Nanobody mutants against a YCII-related protein

The target is a YCII-related domain-containing protein from Nocardia alba, possibly one domain of it: MAHLVYFKKIRDELTEVEYLWGPSRDELDSSLVIDKTTFAALPGPPDSPAGQIILRARRGSDWPEVGVIAS

The starting nanobody, numbered sequentially like the target, is: QVQLQESGGGLVQAGGSLRLSCAAAGRTSSIVSMGWFRQAPGKEREFVGTMRWSDGITYYADSVKGRFIISRDNAKNTVYLQMNSLKPEDTAVYYCAALLQSPDGLYRRYYWGQGTQVTVSS

Modelled complex:
């Protein structure tokens, strides 16, 4: 049974990006911040989408606007 | 838990100004940042601006840069949004937002005020 994590970009600055994330599109209350120059996030819970967001960005894509992942 | 009390919304003509206030009470020692989001009818809630509480550094959405100014009163745990040169597209419910660090350090989570309506007439 898949556990889904939703995320949405809320700001995209020169050196950092912030995402809201949570268990549904209506419950996006948790925050994560990623350093755009190091591709690192602060340590956080294992269910955060930080790793997948970083992976997508490193493949040369833009920082994703929205998404969902199975965990 | 934190409680957020917004004030200052209203009706204003395009080109005018309003100042919003938001006071935080409760577990305010865990606040990492305070700021503002807004939601227009039929749209998703969007980021407006935030102030990092440790050093006062501000970030703004591109659509409001140069027109909106966030400031604070540390003694009262209060954040302000000075909105200048208002446009009809600024019409929205404005939500005070406080980002708090969880006690275990693993989560940062936004807590929201009830919202205050800002209406900008052309």
């Amino acid at each position: 049974m898949a556990h889904l994590v939703y995320f949405k970009k809320i700001r995209d600055e020169l050196t950092e990006v912030e995402y809201l994330w949570g268990p549904s599109r209506d419950e996006l209350d948790s925050s994560l911040v990623i350093d755009k120059t190091t591709f690192a996030a602060l340590p956080g819970p294992p269910d955060s989408p930080a790793g997948q967001i970083i992976l997508r960005a490193r493949r040369g894509s833009d920082w994703p606007e929205v998404g969902v992942i199975a965990s | 838990q934190v409680q957020l009390q917004e004030s200052g919304g209203g009706l204003v003509q395009a080109g005018g100004s309003l100042r919003l206030s938001c006071a935080a009470a409760g577990r305010t020692s865990s606040i990492v940042s305070m700021g503002w989001f807004r939601q227009a009818p039929g749209k998703e809630r969007e980021f407006v601006g935030t102030m990092r509480w440790s050093d006062g550094i501000t970030y703004y959405a591109d659509s409001v840069k140069g027109r909106f100014i966030i400031s604070r009163d540390n003694a009262k745990n209060t954040v302000y949004l000075q909105m200048n040169s208002l446009k009809p597209e600024d019409t929205a419910v404005y939500y005070c937002a406080a980002l708090l660090q969880s006690p275990d350090g693993l989560y940062r989570r936004y807590y929201w005020g009830q919202g205050t309506q800002v209406t900008v007439s052309s």

All structures and binding effects here are computed, not measured.

The first mutant changes the binder's leucine 99 to proline, in CDR3, where leucine rests against target Ser31. The mutation is predicted to be very harmful. No reliable binding pose emerges, perhaps because proline removes a backbone NH and constrains the base of the loop.

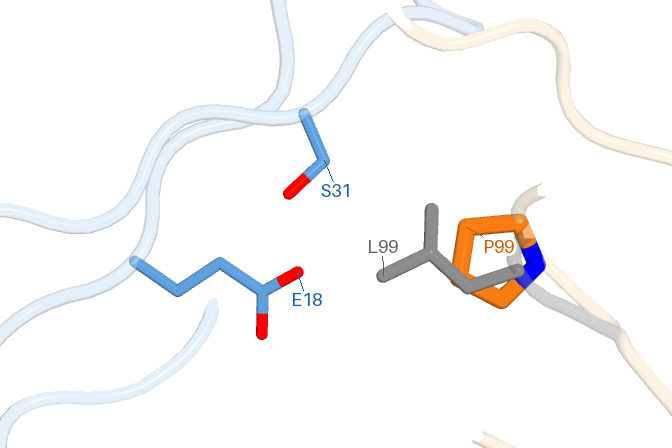
Leucine 99 to proline, overlaid on the earlier pose near target Glu18 and Ser31, with the old side chain gray, the new orange and target residues blue. These views use one predicted model apiece and draw its polar contacts as dashes; only those that persist from model to model count as bonds in the text.

In CDR2, tyrosine 59 to glutamine replaces a ring lying against target Arg11 and Glu13. This mutant is inferior by the score. Glutamine hydrogen-bonds to Arg11 and still touches Glu13, but that apparently does not repay the loss of a broad aromatic surface.

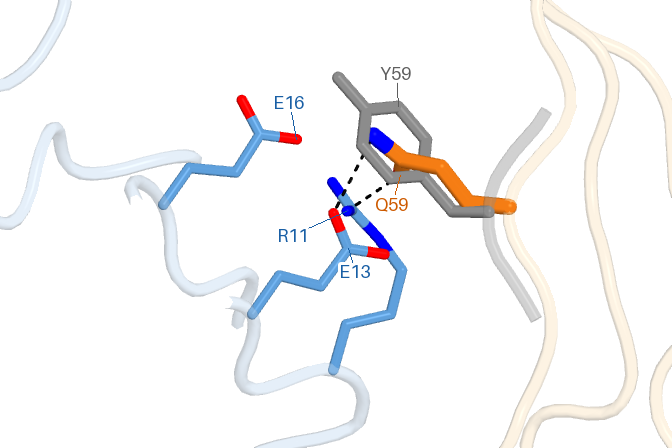
Tyrosine 59 to glutamine, with target Arg11, Glu13 and Glu16.

Two CDR3 mutations come together, tyrosine 107 to phenylalanine and tyrosine 110 to lysine. Tyr107 contacts target Trp21 and Pro45 and hydrogen-bonds to Asp47. Tyr110 hydrogen-bonds to target Glu18, touches Leu20 and Ser31, and pairs its backbone with that of Asp29. The combination is predicted to destabilize the complex severely. Its pose is uncertain, and this mutant alone cannot apportion the blame.

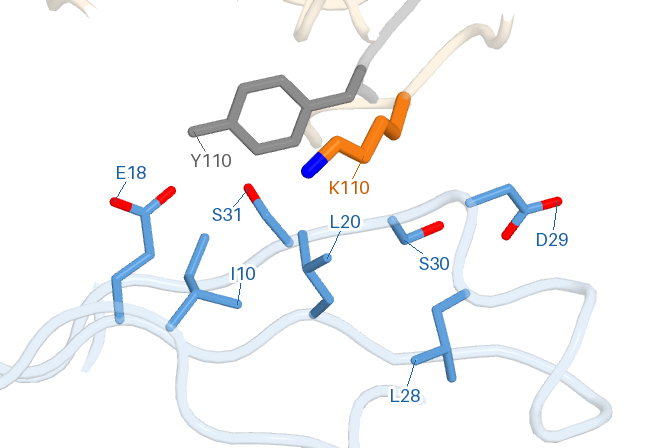
Tyrosine 110 to lysine, with target Glu18, Leu20, Asp29 and Ser31.

Tyrosine 110 to aspartate alters the same ring beside target Glu18 and Leu20. By the score it is far inferior, and no dependable pose is found. Aspartate probably leaves Leu20 uncovered while bringing negative charge near Glu18 and Asp29.

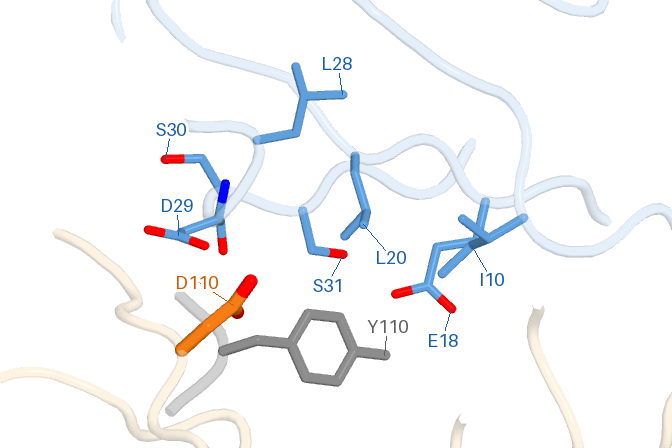
Tyrosine 110 to aspartate, overlaid on the earlier pose near target Glu18, Leu20 and Asp29.

Next door, the binder's arginine 109 to leucine replaces a side chain resting on target Asp29. The change is predicted to be strongly harmful, leaving the binder without a settled placement. Positive charge may matter beside this acidic residue, although the starting model shows no salt bridge there.

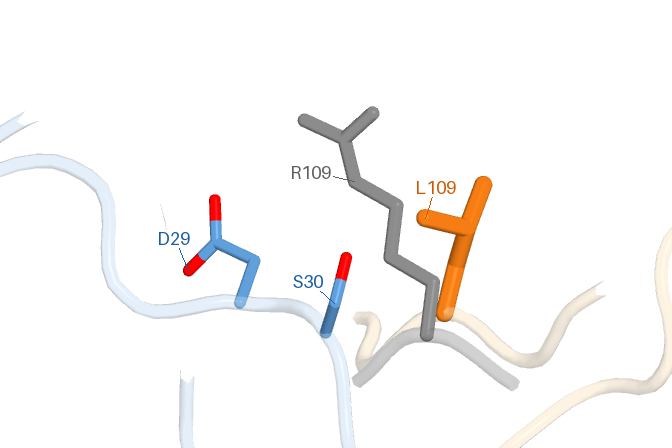
Arginine 109 to leucine, overlaid on the earlier pose near target Asp29 and Ser30.

Leucine 99 to tyrosine puts a ring where the binder meets target Ser31. The mutant is greatly inferior by the score and cannot be placed with confidence. Together with proline, it suggests a space fitted to leucine's size and shape.

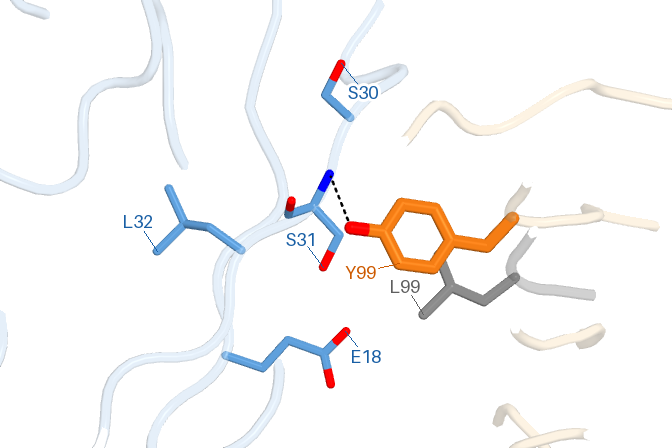
Leucine 99 to tyrosine, with target Glu18, Ser30, Ser31 and Leu32.

Leucine 99 to phenylalanine is paired with arginine 109 to glutamate, changing the binder's contacts with target Ser31 and Asp29. A large destabilization is predicted, with no trustworthy pose. Crowding at 99 and repulsion between Glu109 and target Asp29 are both plausible causes.

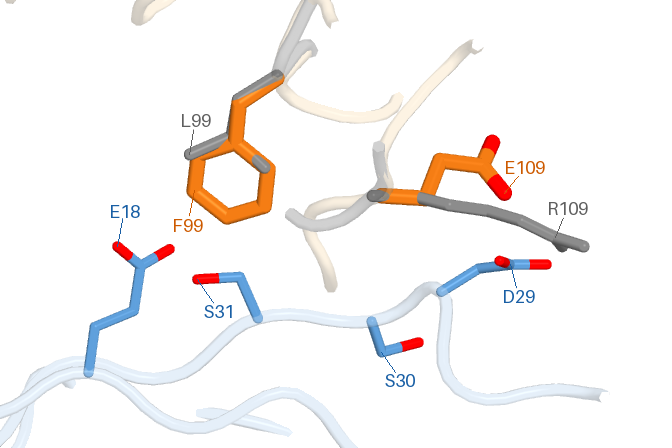
Leucine 99 to phenylalanine and arginine 109 to glutamate, overlaid on the earlier pose near target Asp29 and Ser31.

Tyrosine 110 to arginine offers a positive charge where the hydroxyl bonds to target Glu18. It is predicted to be very harmful. Arginine forms a salt bridge with Glu18 and keeps the Leu20 contact and Asp29 backbone bond, but leaves Ser31 and approaches the like charge of target Arg11. Binder Arg108 gains target Pro43, while framework Phe47 loses target Ile10 and Trp112 loses its bond to Asp29. The salt bridge seems a poor exchange for the ring's fit.

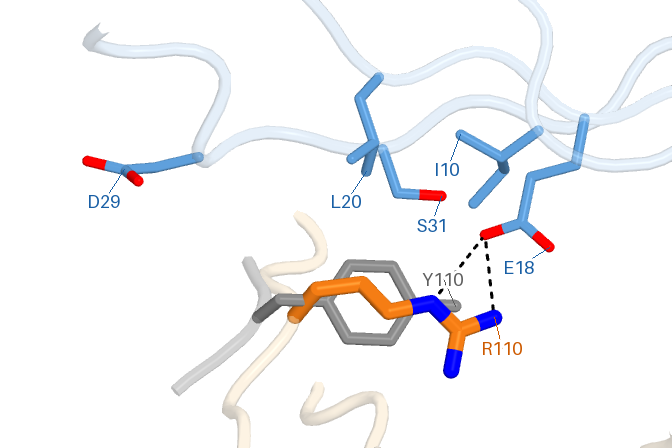
Tyrosine 110 to arginine, with target Ile10, Glu18, Leu20, Asp29 and Ser31.

Leucine 99 to phenylalanine now accompanies tyrosine 110 to phenylalanine; both original residues touch target Ser31. The score marks this mutant as far inferior, and its pose is unresolved. Either added bulk at 99 or loss of the hydroxyl that bonds to Glu18 could be responsible.

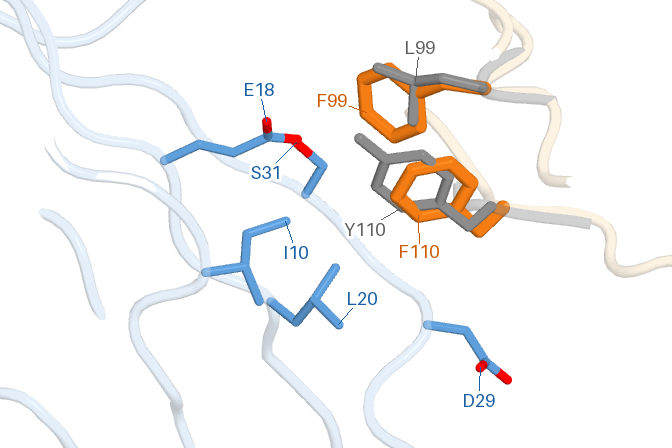
Tyrosine 110 and leucine 99, each to phenylalanine, overlaid on the earlier pose near target Glu18, Leu20 and Ser31.

On its own, tyrosine 107 to phenylalanine removes the hydroxyl from the ring beside target Trp21, Pro45 and Asp47. The mutation is predicted to be harmless, though with no real gain, and is not kept. The Asp47 hydrogen bond disappears, the ring stays against Trp21 and Pro45, and binder Arg108 picks up target Leu42. The ring appears to matter most, which points to Lys110 as the main problem in the earlier pair.

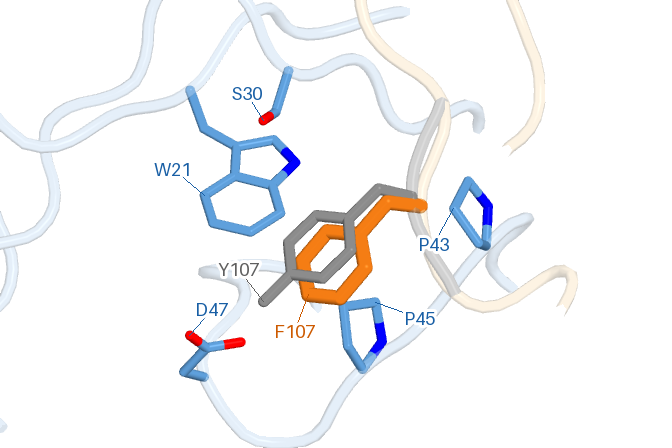
Tyrosine 107 to phenylalanine, with target Trp21, Pro45 and Asp47.

Arginine 109 to tyrosine tries an aromatic residue at the contact with target Asp29. This is predicted to destabilize the complex greatly. Tyrosine touches target Ser30 instead, and like leucine and glutamate it lacks the positive charge that may suit Asp29.

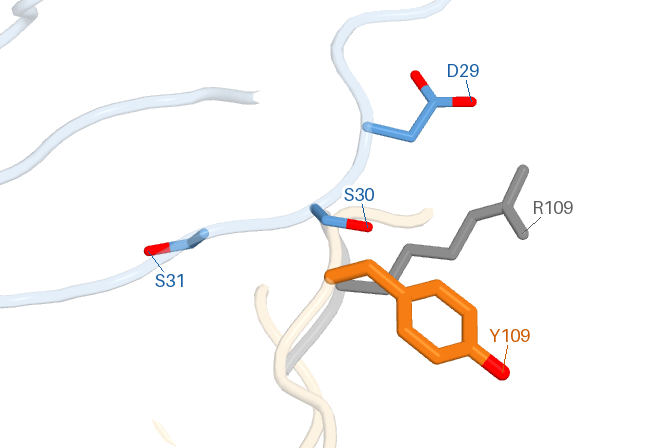
Arginine 109 to tyrosine, with target Asp29, Ser30 and Ser31.

Tyrosine 107 to arginine exchanges the ring on target Trp21 and Pro45 for a cation near Asp47. The result is far inferior by the score, without a credible pose. A flexible, charged chain probably cannot reproduce the ring's flat packing.

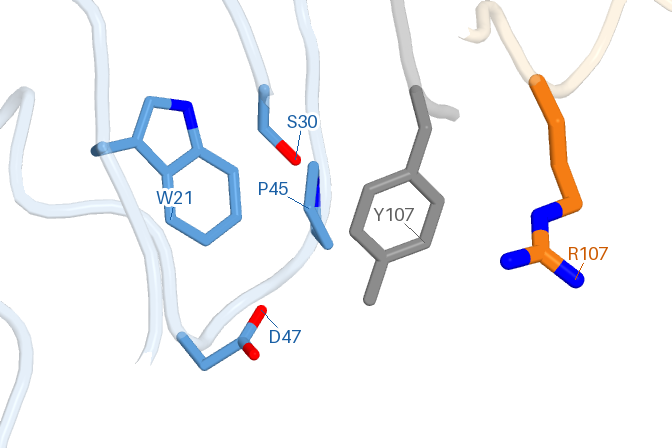
Tyrosine 107 to arginine, overlaid on the earlier pose near target Trp21, Pro45 and Asp47.

Tyrosine 59 to tryptophan enlarges the CDR2 ring against target Arg11 and Glu13. It is predicted to be helpful, and this mutant becomes the running best in place of the starting design. Tryptophan keeps both partners and may cover them more fully. In CDR3, Tyr107 adds packing against target Asp47, and Arg108 against Leu42 and Pro43.

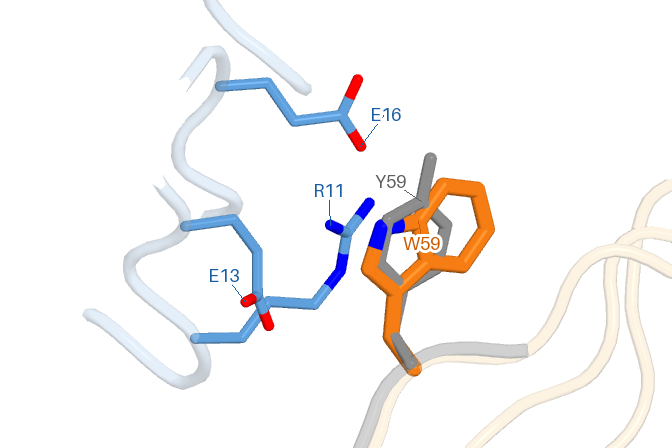
Tyrosine 59 to tryptophan, with target Arg11, Glu13 and Glu16.

The next mutant reverts tryptophan 59 to tyrosine at the Arg11 and Glu13 contact, and changes arginine 108 to tryptophan. Arg108 pairs its backbone with target Ser31 and touches Leu42 and Pro43. Superior by the score, this mutant becomes the running best, and both mutations carry forward. Trp108 keeps those contacts and adds target Val33, while Tyr59 also reaches target Glu16; binder Arg45 loses a backbone hydrogen bond to target Lys8. Only position 108 now differs from the start, so the predicted gain over that design belongs to Trp108, probably because its broad ring covers a nonpolar patch.

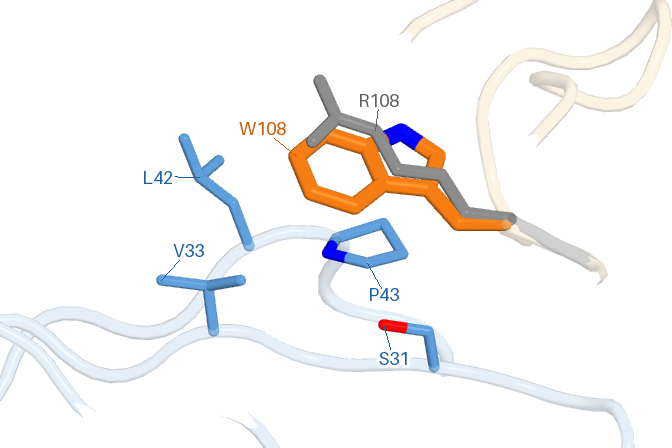
Arginine 108 to tryptophan, with target Ser31, Val33, Leu42 and Pro43.

In CDR2, threonine 50 to isoleucine joins tyrosine 59 to phenylalanine. Thr50 only grazes target Arg11, while Tyr59 meets Arg11, Glu13 and Glu16. The pair is predicted to be highly harmful. Ile50 makes no lasting contact and Phe59 retains only Glu13. The ring may need a polar group among these charges, or isoleucine may displace it.

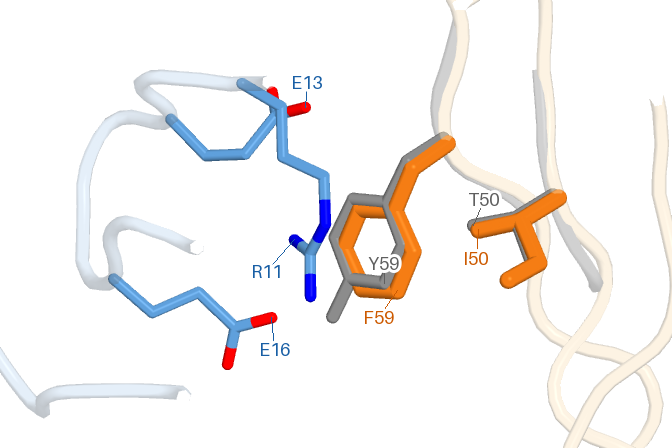
Tyrosine 59 to phenylalanine and threonine 50 to isoleucine, with target Arg11, Glu13 and Glu16.

In CDR3, leucine 106 to serine comes with tryptophan 108 to asparagine. Leu106 brushes target Pro43, Gly44 and Pro45, and Trp108 covers Val33, Leu42 and Pro43. The complex is predicted to be much less stable, and no convincing pose remains. Two small polar residues likely leave this nonpolar surface bare, though their effects cannot be separated.

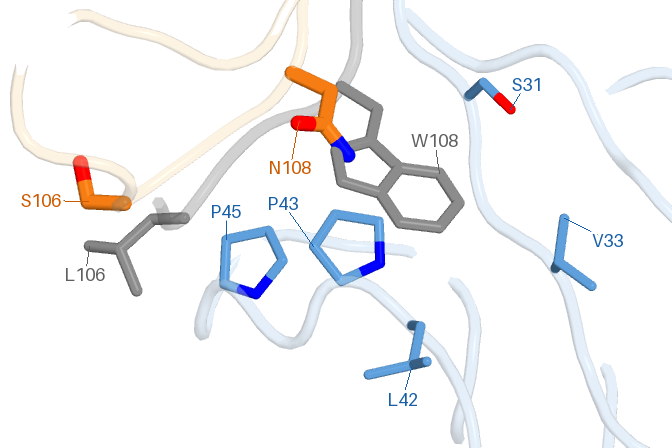
Tryptophan 108 to asparagine and leucine 106 to serine, overlaid on the earlier pose near target Val33, Leu42, Pro43 and Pro45.

The binder's serine 30 to glycine, at a CDR1 position with no persistent target contact, is combined with tyrosine 107 to tryptophan, beside target Trp21, Pro45 and Asp47. By the score, the mutant is far inferior. Gly30 stays uninvolved, and Trp107 keeps only Pro45. The larger ring may not fit, although glycine could also loosen CDR1.

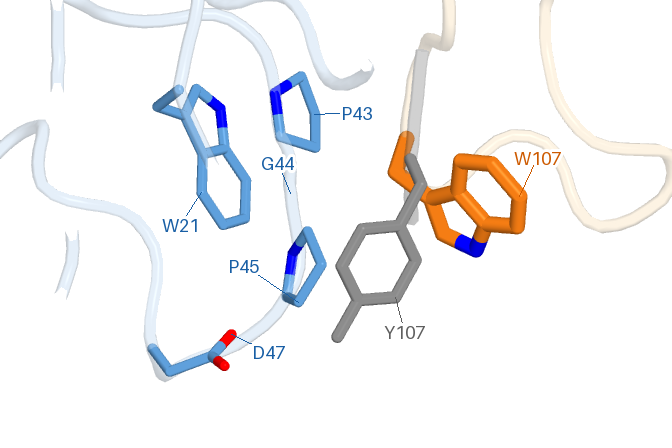
Tyrosine 107 to tryptophan, with target Trp21, Pro45 and Asp47.

Tyrosine 107 to lysine and tryptophan 108 to glutamine replace the binder's rings on target Trp21, Pro45 and Asp47 and on Val33, Leu42 and Pro43. Together they are predicted to be very harmful. Lys107 still touches Trp21 and Pro45 but loses Asp47, and Gln108 retains only the backbone bond to Ser31. Backbone pairing apparently cannot compensate for the lost aromatic packing.

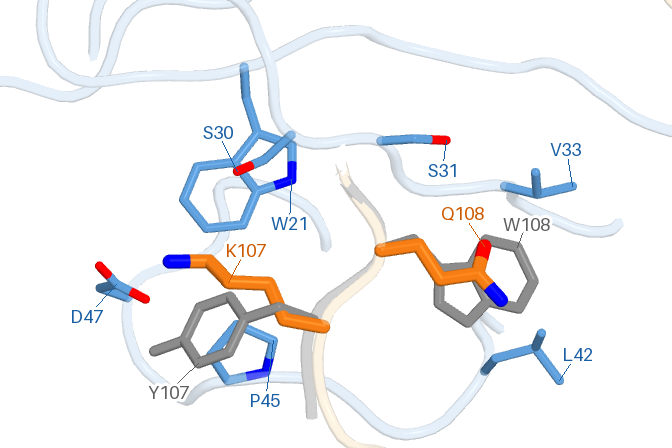
Tryptophan 108 to glutamine and tyrosine 107 to lysine, with target Trp21, Ser31, Val33, Leu42, Pro45 and Asp47.

The best design overall carries just arginine 108 to tryptophan, is far superior to the start by the score, and has a confidently predicted interface: QVQLQESGGGLVQAGGSLRLSCAAAGRTSSIVSMGWFRQAPGKEREFVGTMRWSDGITYYADSVKGRFIISRDNAKNTVYLQMNSLKPEDTAVYYCAALLQSPDGLYWRYYWGQGTQVTVSS

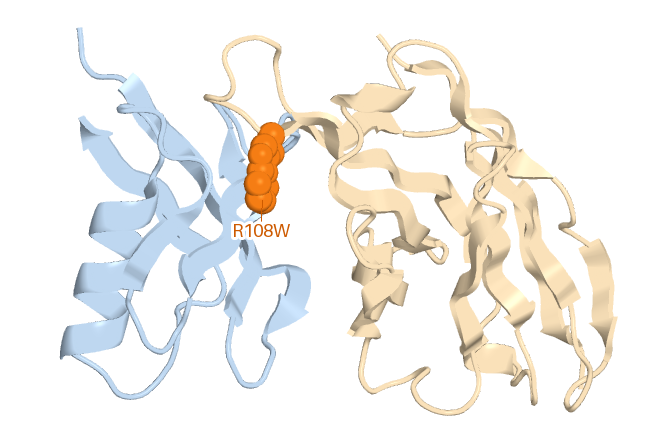
The final complex, target pale blue and binder pale orange, with the side chain that differs from the start as orange spheres.

The predictions favor a CDR3 that pairs its backbone with target Ser31 and Asp29 through binder positions 108 and 110, with aromatic side chains covering the nearby surface. They prefer tryptophan at 108 over Val33, Leu42 and Pro43, tyrosine or phenylalanine at 107 against Trp21 and Pro45, and tyrosine at 110 for Glu18 and Leu20. Leu99 and Arg109 are best retained. In CDR2, position 59 suits tyrosine or tryptophan against target Arg11 and Glu13; Trp59 with Trp108 is untested. The framework residues, never varied, place Phe37 and Phe47 on target Ile10, Glu44 in a salt bridge with Lys8, and Trp112 in a hydrogen bond with Asp29.

The predictions disfavor proline or aromatic rings at 99, loss of the positive charge at 109, and replacing the interface rings with charged or small polar side chains, even when these offer a new hydrogen bond or salt bridge.